# Point mutations in a minibinder against an ArsR family regulator

The chemical problem at this site is to cover a largely nonpolar, helical surface while accommodating the charged side chains that interrupt it. The target is an ArsR family transcriptional regulator from unclassified Candidatus Bathyarchaeota, and the binder is an 83-residue miniprotein. Every structure and effect reported here comes from computational prediction rather than measurement.

Target sequence: MERDKNVDRAVEKGLGSVGKLKILRLLLERPNHAFTRYEIGKNVSNDPTSIRNDLQALVQIKWVTEFKVQHLSKYSINLNNEIVKRLAHFFRELRHIQ

Starting binder sequence: NSLADKIIRLLNALEEIIDALPKKSAKKLRPIVDDFRKEAEKAKKGGPKAAKKLLKKILDSLEDIFDKIAKAAAEEAAEEEAS

Predicted structure:
């Protein structure tokens, strides 16, 4: 019961989704492109709420950059983040196996 | 290049991601990669069937591994804010 209150809720909201890897793979395919949530949803089969939560978590840890064009949020991969640079390399190695 | 060699290169890339985390977090997560690396070195001697089984094990674990990496990055951000 105590696990429900603080840590578990925050983790589930921000970190507990398969969709983060799918989103990151998509954004890394076009690193100079700013994606809307709609575009991400068309390419990632997760439900819209999960995609919204995953993007929020990824922006919070600075792996994804959010910026606004008028009232529309767009998302791009943040290649200035050191972890993101290494993640790009990891996905290249994974493709090489497959 | 054998499949085990490709797995080792994948694990090297994963280790590089972990090493970009704060030292406290990297120290906690590195044993996961070290254990897979030991299995990959054994798979080089055990042949392609052993390597294929190990690859499946790694792929099945990737979601959990990256959730832990993202959690470590989030904890770093929270600690910086508190200081």
């Amino acid at each position: 019961m105590e696990r429900d209150k603080n840590v578990d809720r925050a983790v589930e909201k921000g970190l507990g989704s398969v969709g983060k890897l799918k989103i990151l793979r998509l954004l890394l395919e076009r690193p100079n492109h700013a994606f809307t949530r709609y575009e991400i949803g068309k390419n990632v089969s997760n439900d819209p709420t999960s995609i919204r939560n995953d993007l929020q978590a990824l922006v919070q840890i600075k792996w994804v950059t959010e910026f606004k064009v008028q009232h529309l949020s767009k998302y791009s991969i943040n290649l200035n983040n050191e972890i993101v640079k290494r993640l790009a390399h990891f996905f290249r190695e994974l493709r090489h196996i497959q | 290049n054998s499949l085990a060699d490709k797995i080792i290169r994948l694990l090297n890339a994963l280790e590089e991601i972990i090493d970009a985390l704060p030292k406290k977090s990297a120290k906690k997560l590195r044993p996961i990669v070290d254990d897979f690396r030991k299995e990959a070195e054994k798979a080089k001697k055990g042949g392609p069937k052993a390597a294929k089984k190990l690859l499946k094990k790694i792929l099945d674990s990737l979601e959990d591994i990256f959730d832990k990496i993202a959690k470590a990055a989030a904890e770093e951000a929270a600690e910086e804010e508190a200081s």

The starting binder engages the target through two helices. On helix 1, L10, A13, L14 and I17 gather around target F90, while R9 forms a salt bridge with target E93. On helix 3, L62 and F66 also meet target F90, and I69, A70 and A73 rest against target W63.

## D19E

Mutant D19E has a predicted affinity similar to that of the starting design and is not kept. Aspartate and glutamate at this helix 1 position both only graze target R86, so the extra methylene preserves the charge without adding a firm contact.

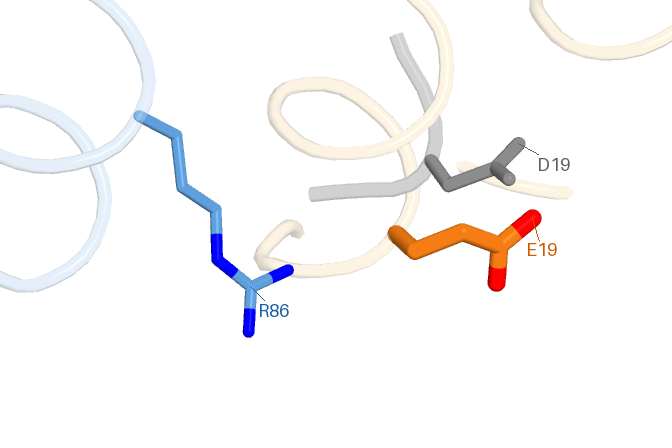
D19E is shown beside target R86, with the old side chain gray, the new one orange and target residues blue. The close-ups each come from a single predicted structure, whose polar contacts are dashed; the text counts only contacts that most of the models share.

## L21K

Predicted binding worsens with L21K, and the leucine stays. This binder loop residue initially just brushes target I83, whereas lysine packs against it. The closer contact may not repay the cost of placing a charge beside a nonpolar side chain.

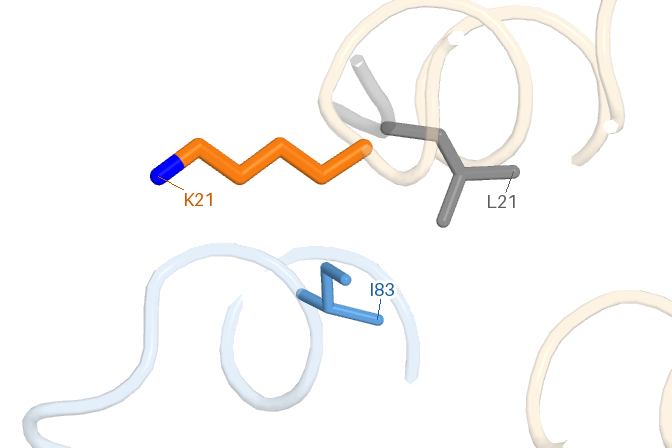
Binder mutation L21K is shown with target I83.

## K53R

The computed effect of K53R on binding is neutral, and the mutation is dropped. Neither side chain at this helix 3 position maintains contact with the target. Binder L59 gains a contact with target V11, without evident benefit.

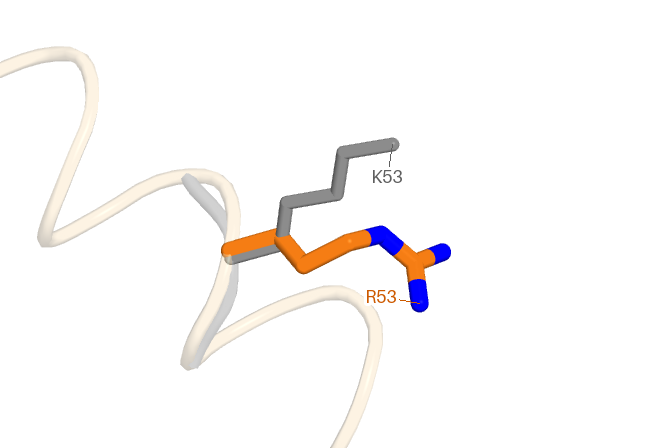
K53R is shown with the old binder overlaid on the new pose and no target residue near enough to draw.

## I7F

Mutant I7F has lower predicted affinity than the starting design and is discarded. On helix 1, isoleucine scarcely reaches target I97, while phenylalanine lies against it. Binder K6 also gains a hydrogen bond to the backbone of target H96. These added contacts do not explain the decline, although the ring may fit poorly between the binder's own helices.

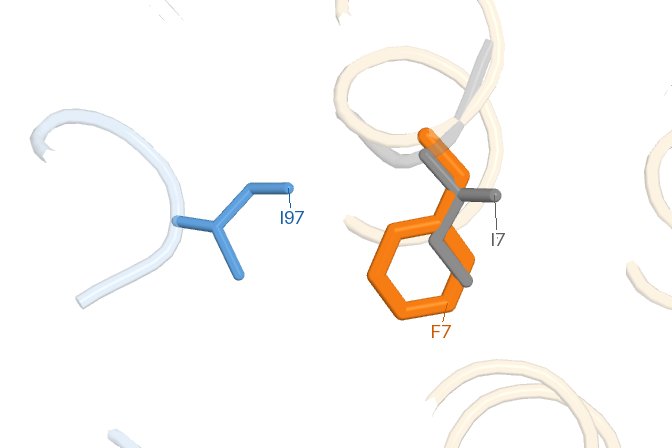
I7F is shown with target I97, the old binder overlaid on the new pose.

## L10P

Modelled binding holds with L10P, and the leucine is retained. Proline touches the same target residues, F90, E93, L94 and I97, while binder K6 loses its contact with target I97. Proline lacks a backbone amide hydrogen and usually destabilizes helices, so its apparent tolerance within helix 1 deserves caution.

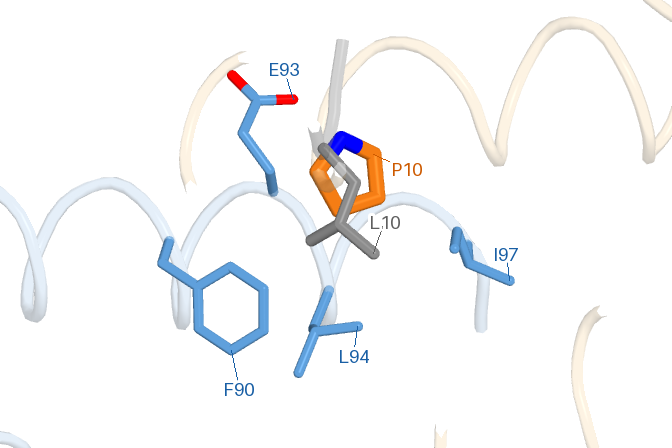
L10P is shown among target F90, E93, L94 and I97.

## E16D

E16D has a neutral effect on predicted binding and is not adopted. Both versions of this helix 1 residue make a backbone hydrogen bond with target R86, which plausibly explains why a shorter side chain makes little difference.

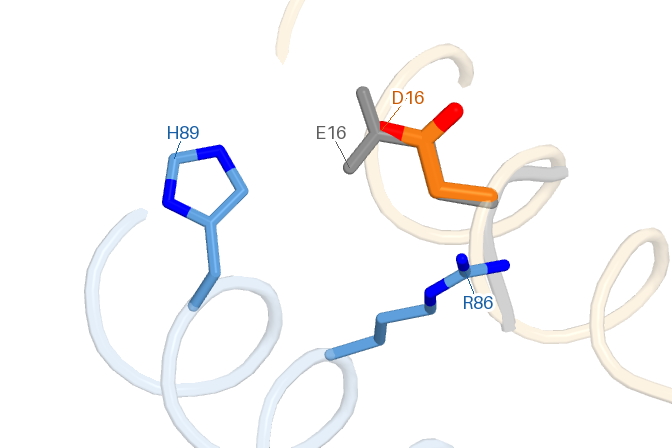
E16D is shown with target R86 and H89.

## K71Y

Mutant K71Y is similar in computed affinity to the starting design, which remains the best design so far. The helix 3 lysine makes only glancing contact with target L15, and tyrosine finds no stable partner on the target. Binder A13 loses its contact with target H89 at no apparent cost.

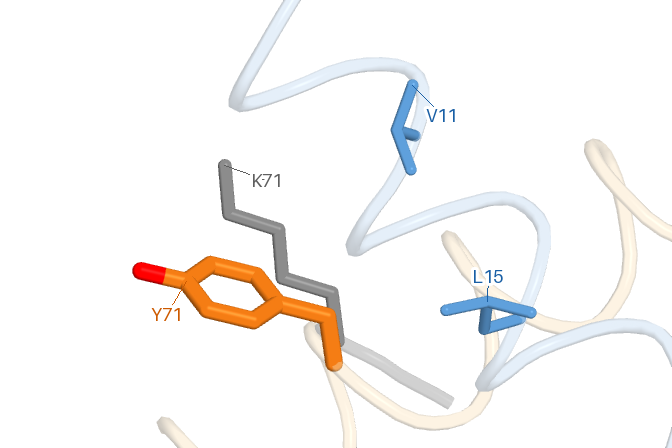
K71Y is shown with target V11 and L15.

## L62F

Predicted binding improves with L62F, and this mutant becomes the best design so far. The helix 3 leucine contacts target F90, whereas phenylalanine reaches both F90 and L21 of the target. The larger ring probably fills this hydrophobic patch more completely. Nearby, binder F66 leaves target F90 and gains target S17, K20 and L24, so the benefit may also reflect local repacking.

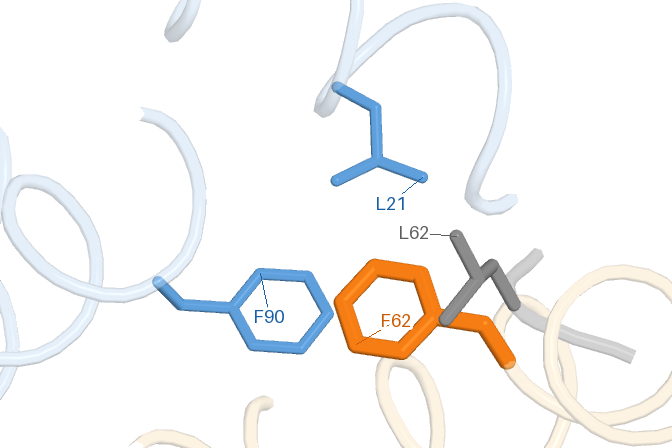
L62F is shown with target L21 and F90.

## A77Q

Added to the L62F design, A77Q has a neutral computed effect and is set aside. The helix 3 alanine skims target Q60 and I61, while the longer glutamine lies against target K62. Binder F66 loses its contact with target S17. The new contact may be too peripheral to matter.

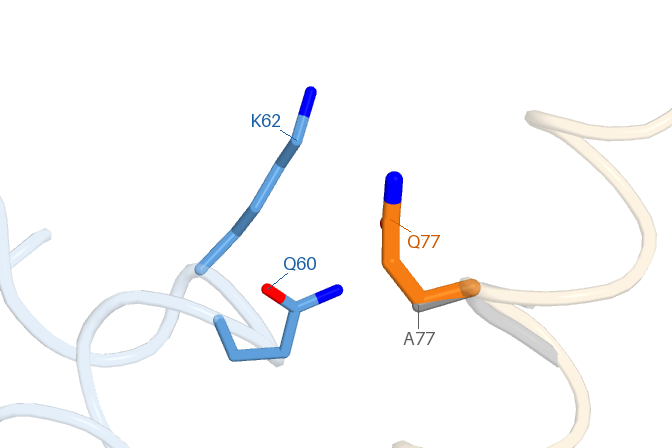
A77Q is shown with target Q60 and K62, the old binder overlaid on the new pose.

## A73I

Mutant A73I has far lower predicted affinity than the L62F design and is rejected. Alanine on helix 3 sits against target I61 and W63. Isoleucine keeps target I61 but exchanges W63 for I83, and binder A70 also loses target W63. Binder F66 parts from target S17. The bulky, β-branched side chain likely prevents the helix from settling closely against the tryptophan.

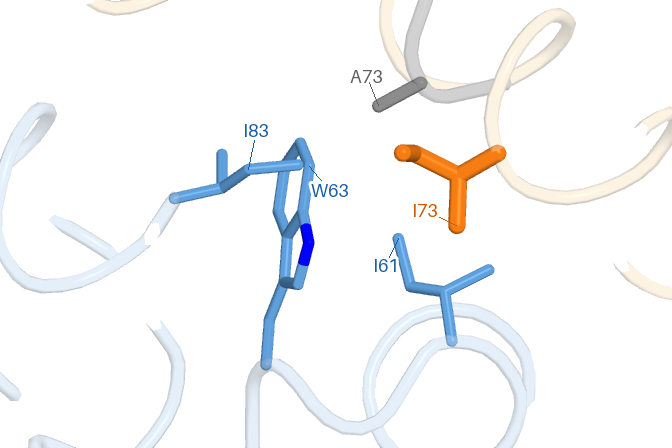
A73I is shown with target I61, W63 and I83.

## A70F

Modelled binding improves with A70F, which joins L62F in the best design so far. The helix 3 alanine touches target W63, whereas phenylalanine extends to target K20, whose methylene groups offer a plausible nonpolar surface for the ring.

Contacts also shift elsewhere. Binder R9 packs against target E93, binder K52 forms a salt bridge with target D4, and binder L55 meets target V7. Binder F66 gives up target S17, K20 and L24. The gain may therefore come partly from a reseating of the whole helix.

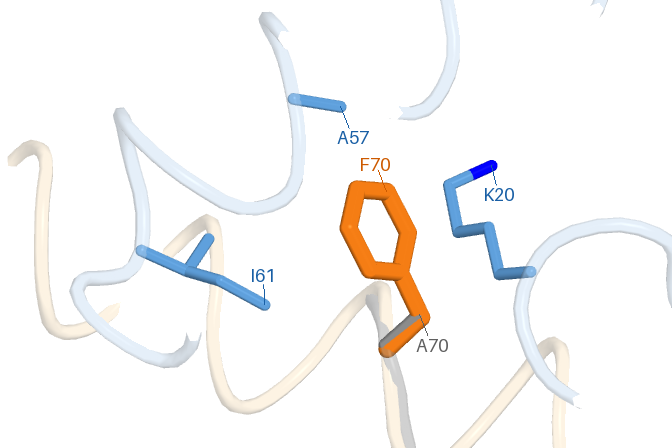
A70F is shown with target K20, A57 and I61, the old binder overlaid on the new pose.

## A77Q with L62F and A70F

The predicted effect of A77Q is again neutral, and the alanine stays. Alanine now contacts target I61. Glutamine keeps that contact and adds target K62, while binder A20 gains target I83. In both backgrounds, reaching target K62 brings no evident advantage.

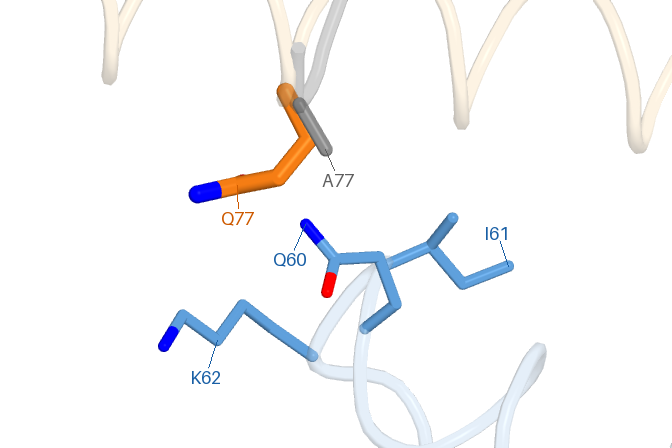
A77Q is shown with target Q60, I61 and K62.

## F66L

Mutant F66L has lower computed affinity than the best design so far and is discarded. The helix 3 phenylalanine spans target V18, L21 and F90, of which leucine retains only L21. The binder also loses the packing of R9 against target E93, the K52 salt bridge to target D4 and the L55 contact with target V7. Leucine is hydrophobic but appears too small to bridge this patch.

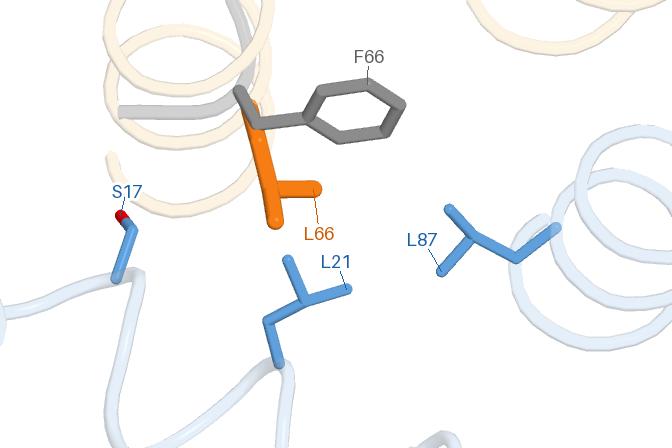
F66L is shown with target S17, L21 and L87, the old binder overlaid on the new pose.

## K52E

Predicted binding holds with K52E, which is not carried forward. The charge reversal on helix 3 replaces the salt bridge to target D4 with two neighboring negative charges. Binder L55 loses target V7, and binder A73 loses target I61. These changes would suggest a penalty, so the salt bridge probably contributes little, perhaps because water screens it.

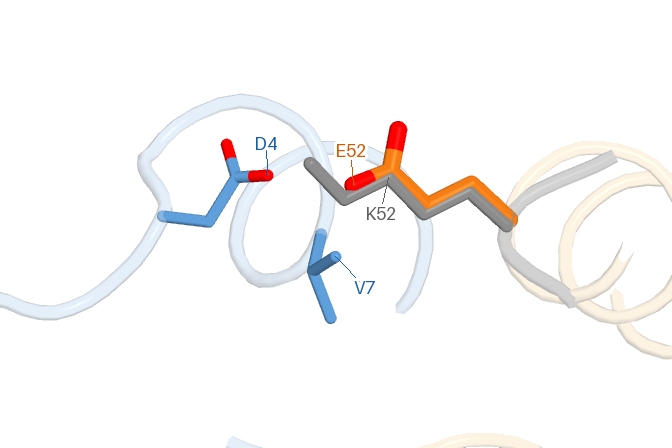
K52E is shown with target D4 and V7.

## K49S

The modelled effect of K49S on binding is neutral, and the lysine is retained. Neither residue at this helix 3 position has a persistent target contact, consistent with the indifference to size and charge.

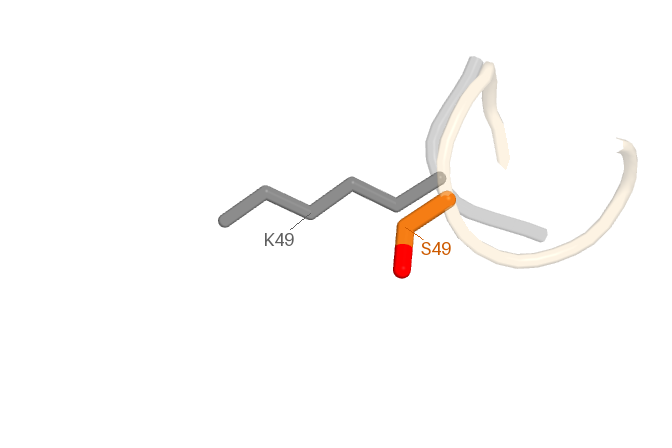
K49S is shown with no target residue close enough to draw.

## D60N

Mutant D60N is similar in predicted affinity to the best design so far and is not kept. Asparagine removes a negative charge from helix 3 while roughly preserving shape, and neither side chain engages the target consistently.

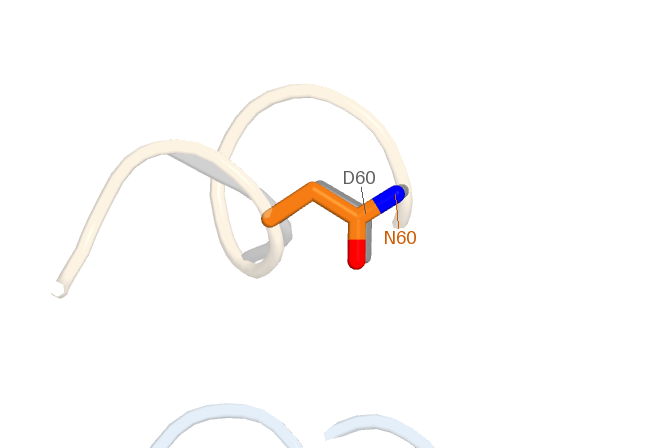
D60N is shown with no target residue within drawing range.

## The L62F/A70F design

The best design overall carries L62F and A70F. It is predicted to bind better than the starting design, and its interface is modelled with confidence.

Final binder sequence: NSLADKIIRLLNALEEIIDALPKKSAKKLRPIVDDFRKEAEKAKKGGPKAAKKLLKKILDSFEDIFDKIFKAAAEEAAEEEAS

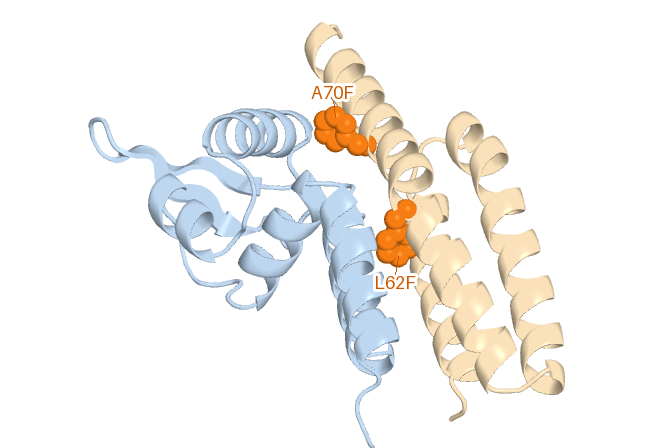
The final complex is shown with the target pale blue, the binder pale orange and the side chains changed by L62F and A70F as orange spheres.

## What the target wants from a binder

The predictions favor a hydrophobic core around target F90. Binder L10, A13, L14 and I17 supply its nonpolar helix 1 face. Polar contacts border it, linking binder K6 to the backbone of target H96, binder R9 to target E93, and binder E16 to target R86 and H89.

On helix 3, the predictions favor phenylalanine on successive turns. In the final complex, binder F62 meets target G14 and F90, binder F66 spans target V18, L21 and F90, and binder F70 lies against target K20. Aliphatic binder residues L55, L59 and I69 extend this face, while position 73 appears to need a small side chain, such as alanine, against target I61 and W63.

The predictions disfavor branched bulk at binder position 73 most strongly, and also leucine at 66, phenylalanine at 7 and lysine at 21. The substitutions tried at polar binder positions 16, 19, 49, 52, 53, 60 and 71 change little. Added bulk is favored where it can reach nonpolar target surface with room to receive it, since a new contact alone does not ensure better predicted binding.